# A nanobody against the toxin RelE

The binder covered a largely hydrophobic surface of the addiction module toxin RelE from Candidatus Woesearchaeota. This surface comprised the N-terminal segment, one face of a helix, the loop after it and side chains from nearby strands.

Target sequence: MVYFTDIQPTEHYLKEHEKDVTWDKVVEIIFTTKDPRKKGNRFEIEKHGYYVLFEIKNKVLYVINAKKL

Starting nanobody: QVQLQESGGGLVQAGGSLRLSCTVSGRTSGVLGSGWFRQAAGKGREFVAAMSPGSGNTYHTDSVKGRFTISKDSAKNTMYLQMNSLKPEDTAVYYCAHQRGFFTGSGATFLVNWGQGTQVTVSS

The two are predicted to dock like this:
Amino acid sequence: MVYFTDIQPTEHYLKEHEKDVTWDKVVEIIFTTKDPRKKGNRFEIEKHGYYVLFEIKNKVLYVINAKKL
Amino acid sequence: QVQLQESGGGLVQAGGSLRLSCTVSGRTSGVLGSGWFRQAAGKGREFVAAMSPGSGNTYHTDSVKGRFTISKDSAKNTMYLQMNSLKPEDTAVYYCAHQRGFFTGSGATFLVNWGQGTQVTVSS
Repeated sequence: MVYFTDIQPTEHYLKEHEKDVTWDKVVEIIFTTKDPRKKGNRFEIEKHGYYVLFEIKNKVLYVINAKKL
Repeated sequence: QVQLQESGGGLVQAGGSLRLSCTVSGRTSGVLGSGWFRQAAGKGREFVAAMSPGSGNTYHTDSVKGRFTISKDSAKNTMYLQMNSLKPEDTAVYYCAHQRGFFTGSGATFLVNWGQGTQVTVSS
């Protein structure tokens, strides 16, 4: 069993998505999610009208996209 | 197993301050974040603030930004929520929480451990 050790934004998220869904909101969404859906090498969360896409590398969760649906 | 114990709640007049504490014991590997949630009577539990264990960055819901500050003392295994300029709408039971995340081979799972809660009441 492998544990994650941190949550970080990607440059893509900061450049393209932070203006639409703030990092504070992304952290809230992740903190309140139990089972993200696997999508290939990545994971998705759809919750309360928001979408978050992330991947895991070297035990760190990297947020790629976040959108208000 | 992770055990969480809140303290510091109470009755305070509007404009006042309180400092909540959350002492963490037990296994802490795999922690993605620590934070505070609150639940007002008859409402769902809402996010208040969080702290990232790796970077130490802090995050706050909009309604408490500038008034509440999350912090930690790693030597004491204690997390704090400093609440200033309190308002009657801040009245709630406050819970500390630890989120852990792990990879199961077929997916990922996040687990949240909760404390018992501490009542904060802000009178006008």

Numbering runs sequentially along each chain, without an antibody scheme. All structures and outcomes here were computed, and none was checked by experiment.

At the outset, the nanobody's CDR3 ran along target residues M1 to F4 and reached the loop around K34. CDR1 lay near target F4 and I7, while CDR2 and the framework covered the helix from W23 to T32. Each step changed the template, meaning the best design up to that point.

## Step 1: S34->M

Binder S34, in CDR1, only grazed F31 on the target helix. Relative to the template, S34->M seemed in the model to strongly favor complex formation, and it was carried forward.

Methionine also just grazed F31. Elsewhere, binder T104 gained contact with target M1, and binder F103 lost target F43. These contacts did not explain so large a gain, though methionine may have supported the loop from within.

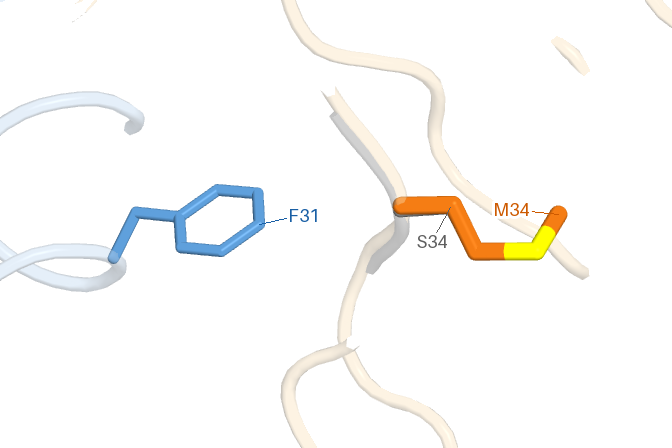
S34->M beside target F31, with the old side chain in gray, the new one in orange and the target in blue. Here and below, any dashes link polar atoms that lie close in one sampled model; the text goes by what most predictions agree on, which may be fewer bonds.

## Step 2: F102->V

Binder F102, in CDR3, rested against target M1 and Y3. For F102->V, the model expected binding to fall sharply, and the template stayed.

The variant could not be placed reliably on the target. Valine is short and branched, so it probably could not cover these side chains as a broad aromatic ring had.

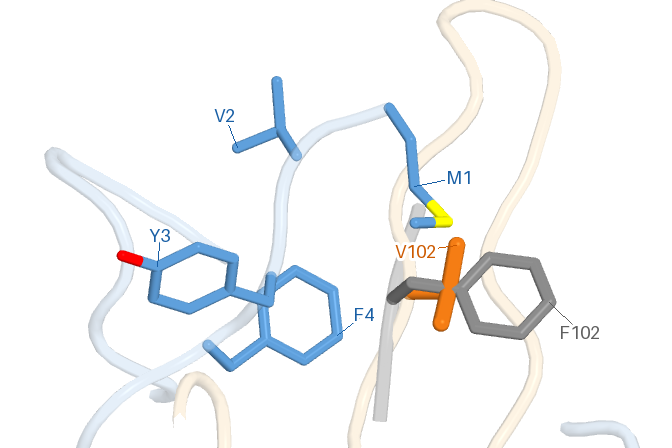
F102->V with target M1, V2, Y3 and F4.

## Step 3: A108->L

Binder A108, in CDR3, sat against target F4 and F43. A108->L left the predicted hold on the target looser, and it was dropped.

Leucine kept both partners and added target P36, F54 and I56. Binder F103 regained target F43, while binder T104 lost target M1. Touching more residues was no advantage here, perhaps because the larger side chain crowded a space shared with its CDR3 neighbors.

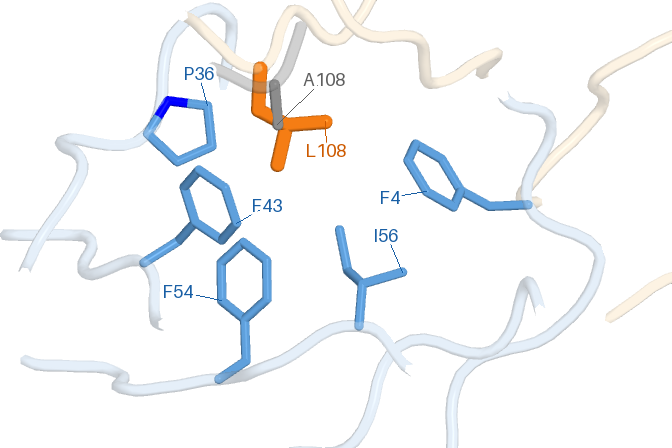
A108->L among target F4, P36, F43, F54 and I56.

## Step 4: G30->N

Binder G30, in CDR1, brushed target Y3 and F4. In silico, G30->N was expected to lower affinity greatly, and it was not adopted.

No dependable binding arrangement emerged, so no contacts could explain the loss. Replacing glycine restricts the backbone, which may have mattered in this particular version of the loop.

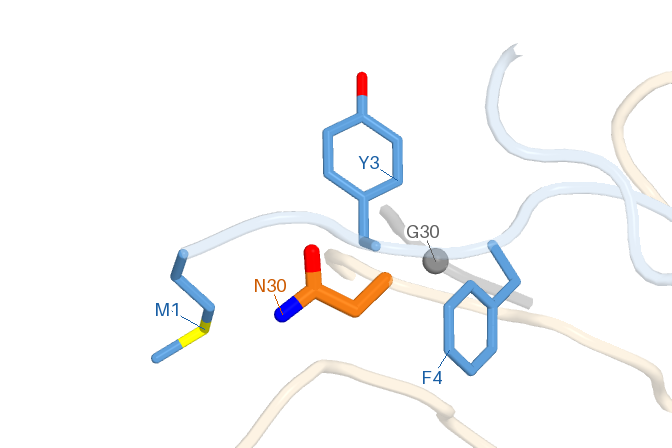
G30->N near target M1, Y3 and F4.

## Step 5: L32->F, T58->S, T109->A and F110->H

Binder L32 lay against target F4 and I7, T58 had no lasting partner, and T109 hydrogen-bonded to target D35. Binder F110 nestled among target F4, I30, T33, K34, P36, F54 and L61, with a backbone hydrogen bond to K34. Introducing the four changes greatly lowered predicted affinity, and the template was kept.

The model found no convincing complex. A polar histidine in that mostly hydrophobic pocket was a plausible cause, as was losing the T109 hydroxyl, but neither was tested alone.

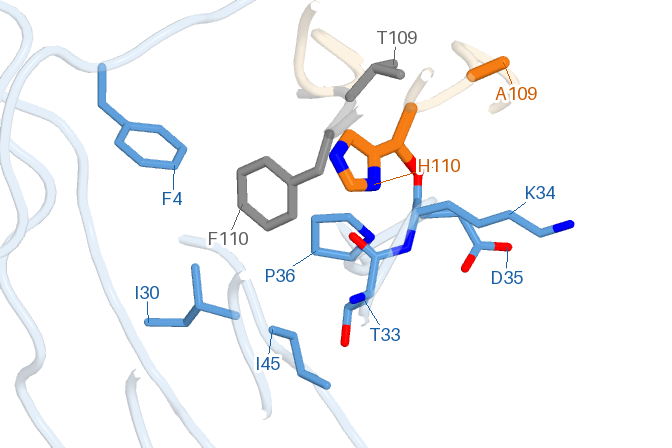
F110->H and T109->A with target F4, I30, T33, K34, D35, P36 and I45.

## Step 6: G30->N, V31->T, R100->T and F103->L

Binder G30 lightly touched target Y3 and F4, and V31 did the same with F4 and T5. Binder R100 lay against target Y3 and hydrogen-bonded to it. Binder F103 met target V2, F4 and I56, with a backbone hydrogen bond to V2. Carrying these changes, the binder formed a much stronger predicted interaction and became the template.

N30 now rested on target Y3, T31 skimmed T5, and T100 had no consistent partner. L103 kept the backbone bond and fitted against target F4, F43 and I56. Among other shifts, the backbone of binder H60 bonded to target D24, while binder Y59 lost its hydrogen bond to W23.

No single change could be credited. Since G30->N had fared badly alone, its effect apparently depended on its company, perhaps on the shorter residue at 100 leaving room beside target Y3.

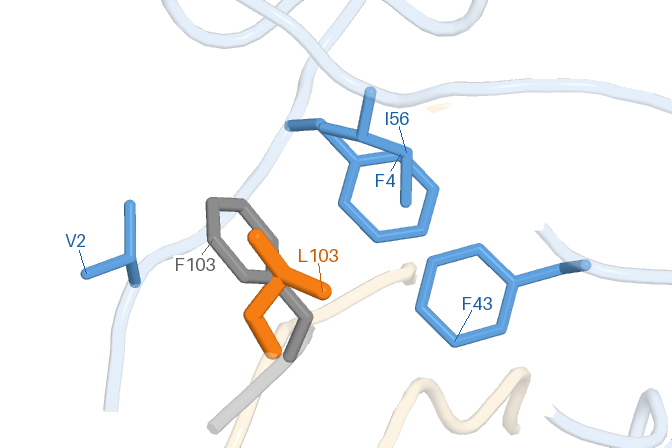
F103->L with target V2, F4, F43 and I56.

## Step 7: L103->P

Binder L103 contacted target F4, F43 and I56 and shared a backbone hydrogen bond with V2. Relative to the template, L103->P seemed in the model to strongly disfavor complex formation, and it was set aside.

The variant's position on the target was uncertain. Proline lacks an amide hydrogen and constrains the backbone, so it probably disrupted the pairing with target V2.

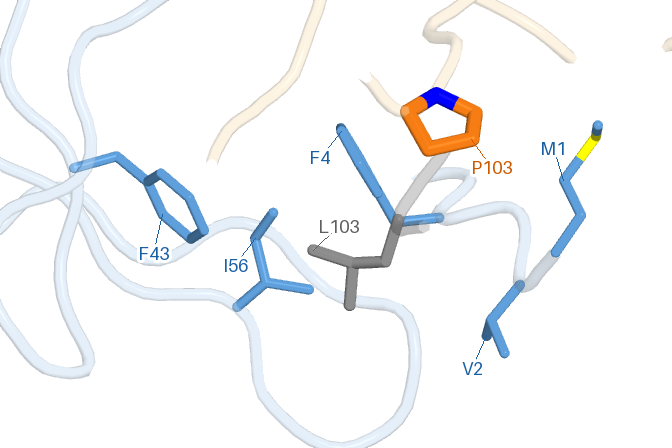
L103->P, laid onto the earlier design's pose, with target M1, V2, F4, F43 and I56.

## Step 8: T31->I, Y59->R, L103->I and G105->D

Binder T31 skimmed target T5, and Y59 lay along the target helix at W23, D24 and V27. Binder L103 held the contacts just described, while G105 had no regular partner. For this set, the model expected binding to fall steeply, and the template stood.

No trustworthy complex was obtained. Losing an aromatic ring on the helix, or branching close to the paired backbone at 103, could have hurt, but the effects could not be separated.

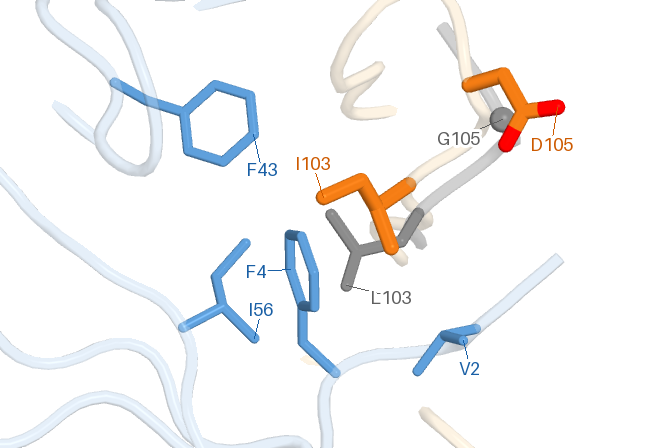
L103->I and G105->D with target V2, F4, F43 and I56.

## Step 9: N30->D, G101->D, A108->S and F110->L

Binder N30 touched target Y3, G101 paired with the backbone of F4, and A108 met F43. Binder F110 filled its pocket between target F4 and P36. These changes left the predicted hold far looser, and none was retained.

The model could not settle on a placement. Two new negative charges near a largely nonpolar surface, a more polar residue at 108 and a smaller one at 110 were all possible causes.

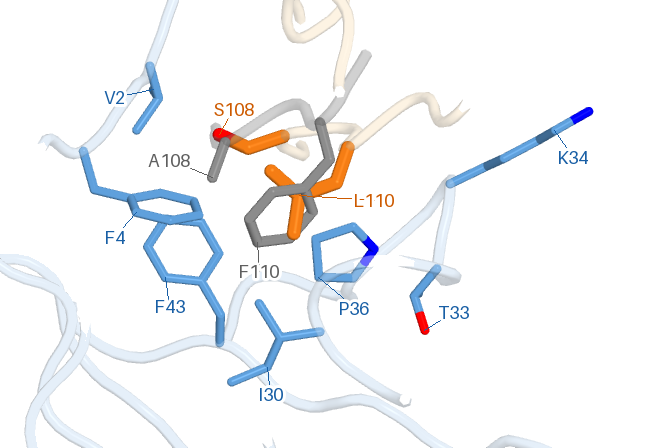
F110->L and A108->S with target V2, F4, I30, T33, K34, P36 and F43.

## Step 10: G33->L

Binder G33, in CDR1, made only glancing contact with target F31. In silico, G33->L was expected to raise affinity, and the variant became the template.

Leucine reached target I7, V27 and F31. Binder F47 also gained contact with F31, although binder H60 lost its bond to target D24. The new side chain probably filled a hydrophobic gap between the target's first strand and its helix.

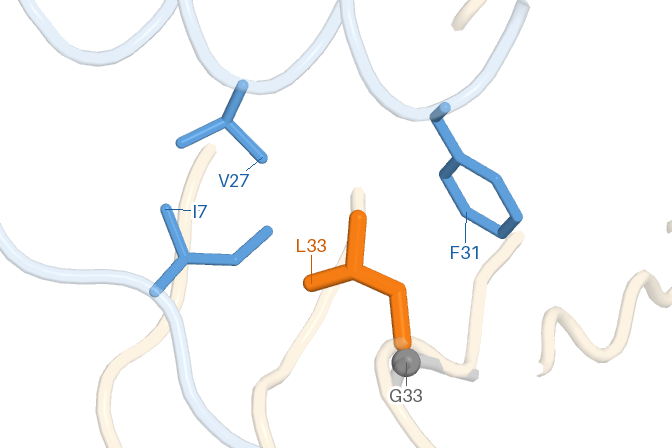
G33->L with target I7, V27 and F31.

## Step 11: G35->N, T58->H, A97->L and V112->W

Binder A97 sat against target F31, which G35 and V112 only brushed, while binder T58 grazed target D24. Introducing these changes sharply lowered predicted affinity, and the template remained.

No binding mode could be assigned with confidence. Three of the changes added bulk around the same target ring, so crowding was a reasonable inference, though no one change could be blamed.

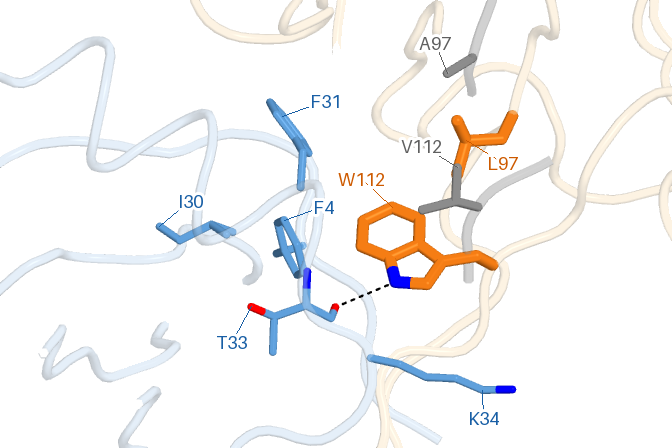
V112->W and A97->L with target F4, I30, F31, T33 and K34.

## Step 12: L33->D

Binder L33 bridged target I7, V27 and F31. Carrying L33->D, the binder formed a much weaker predicted interaction, so leucine stayed.

Aspartate still touched I7 and F31 but no longer V27, and binder L103 lost target F43 and I56. Burying a carboxylate among nonpolar groups strips it of water without compensation. This probably explained why leucine had improved on glycine while the similarly shaped aspartate fared so poorly.

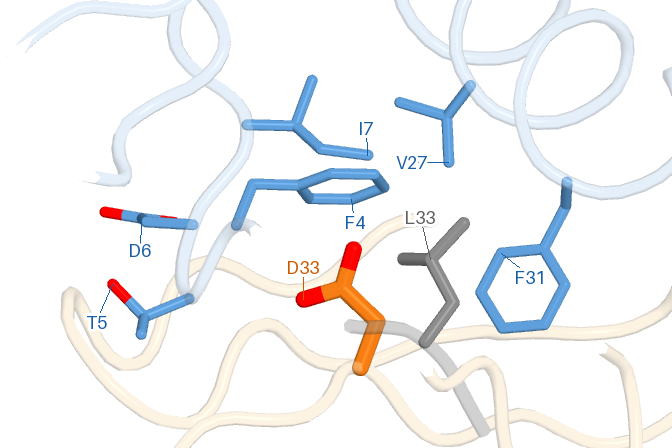
L33->D with target F4, T5, D6, I7, V27 and F31.

## Step 13: G35->Q

Binder G35 lay at the edge of contact with target F31. Relative to the template, G35->Q seemed in the model to heavily disfavor complex formation, and it was discarded.

Glutamine pressed against F31, and the binder shifted on the target. Binder L33, S52 and P53 gained contacts with target F4, D6 and T5, respectively, but binder N30 lost Y3 and L32 lost F4 and T5. Glycine had probably provided clearance for the target ring, consistent with the set containing G35->N.

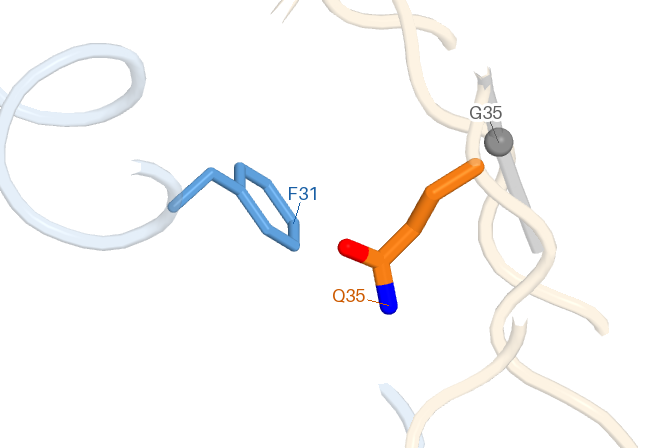
G35->Q beside target F31, with the old binder laid onto the new pose.

## Step 14: G101->D

Binder G101 shared a backbone hydrogen bond with target F4. For G101->D, the model expected binding to fall a long way, and glycine was kept.

Aspartate touched F4 but lost that bond. Binder L103 also lost its backbone bond to target V2, and binder F102 left Y3. New hydrogen bonds to target D6 and K38 did not compensate, and binder D62 approached the like-charged target D24. The close backbone pairing probably had no room for a charged side chain, which may also have mattered in step 9.

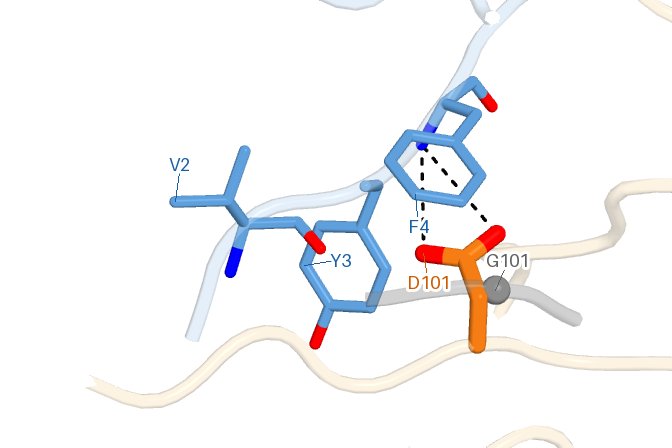
G101->D with target V2, Y3 and F4.

## Step 15: M34->S, T100->R, L103->F and V112->I

Binder M34 and V112 grazed target F31, T100 grazed Y3, and L103 met F4, F43 and I56. These changes, three of which restored starting residues, left the predicted hold looser and were not kept.

R100 lay against target Y3, I112 met F31 more fully, and S34 only skimmed it. F103 kept the backbone bond but traded contact with target F4 for V2. The loss agreed with steps 1 and 6, without isolating a cause.

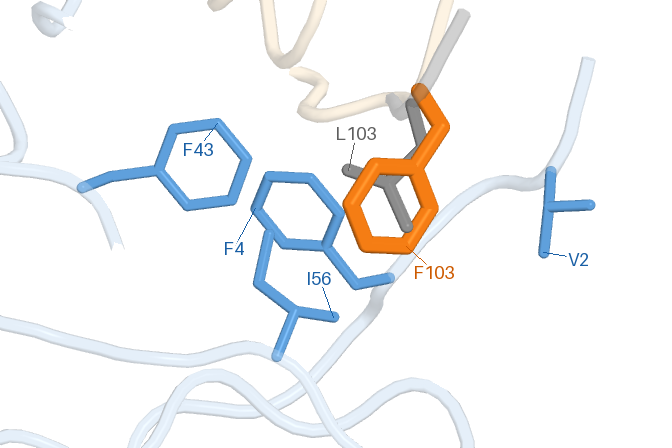
L103->F with target V2, F4, F43 and I56.

## Step 16: N30->H

Binder N30 rested against target Y3. In silico, N30->H was expected to leave affinity about the same, and the template was retained.

Histidine made the same contact, suggesting that either polar side chain could lie against the tyrosine ring in this version of the loop.

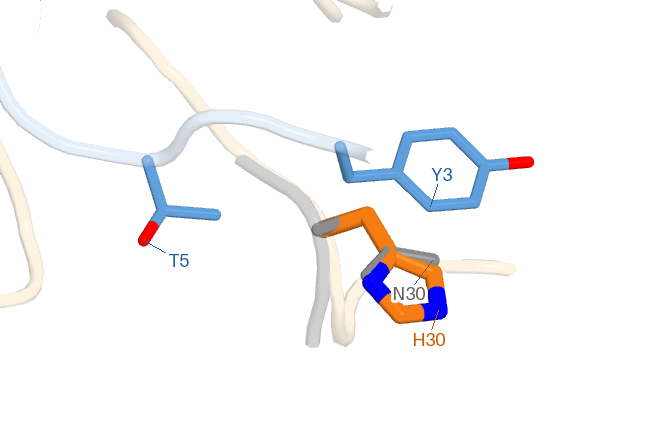
N30->H with target Y3 and T5.

## The best design and what the target asks of a binder

The best design came from step 10. It carried G30->N, V31->T, G33->L, S34->M, R100->T and F103->L, and was predicted to bind far better than the start, with a confidently modelled interface.

Final sequence: QVQLQESGGGLVQAGGSLRLSCTVSGRTSNTLLMGWFRQAAGKGREFVAAMSPGSGNTYHTDSVKGRFTISKDSAKNTMYLQMNSLKPEDTAVYYCAHQTGFLTGSGATFLVNWGQGTQVTVSS

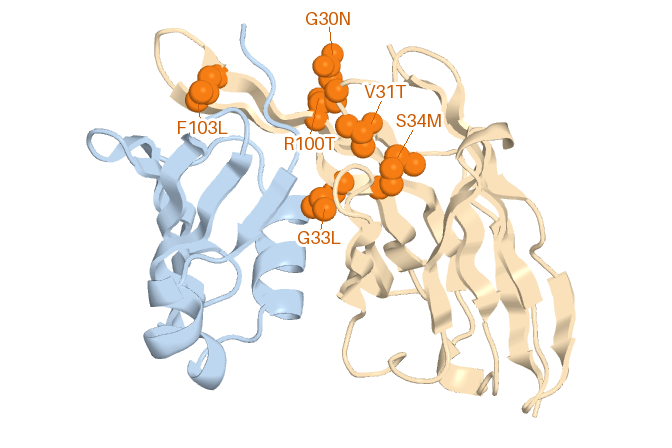
The final complex, with the target in pale blue, the binder in pale orange and side chains differing from the start as orange spheres.

The predictions favored a CDR3 whose backbone paired with target V2 and F4. That meant glycine at binder 101, phenylalanine at 102 over target M1 and Y3, and leucine at 103 against F4, F43 and I56. Alanine was preferred to leucine at 108. Binder F110 occupied the pocket by target I30, P36 and F54, although it was never changed alone.

Around target I7, V27 and F31, the predictions favored leucine at binder 33 and clearance at 35. Methionine was preferred to serine at 34 for reasons the contacts left open. Binder L32, F37, F47, A50, Y59, A97 and Q99 completed the cover, with polar links from binder S52 to target D6 and binder K65 to target D24, but their individual contributions were untested.

The predictions argued against negative charge at binder 33 or 101, valine at 102, proline at 103, and added bulk at 35 or 108.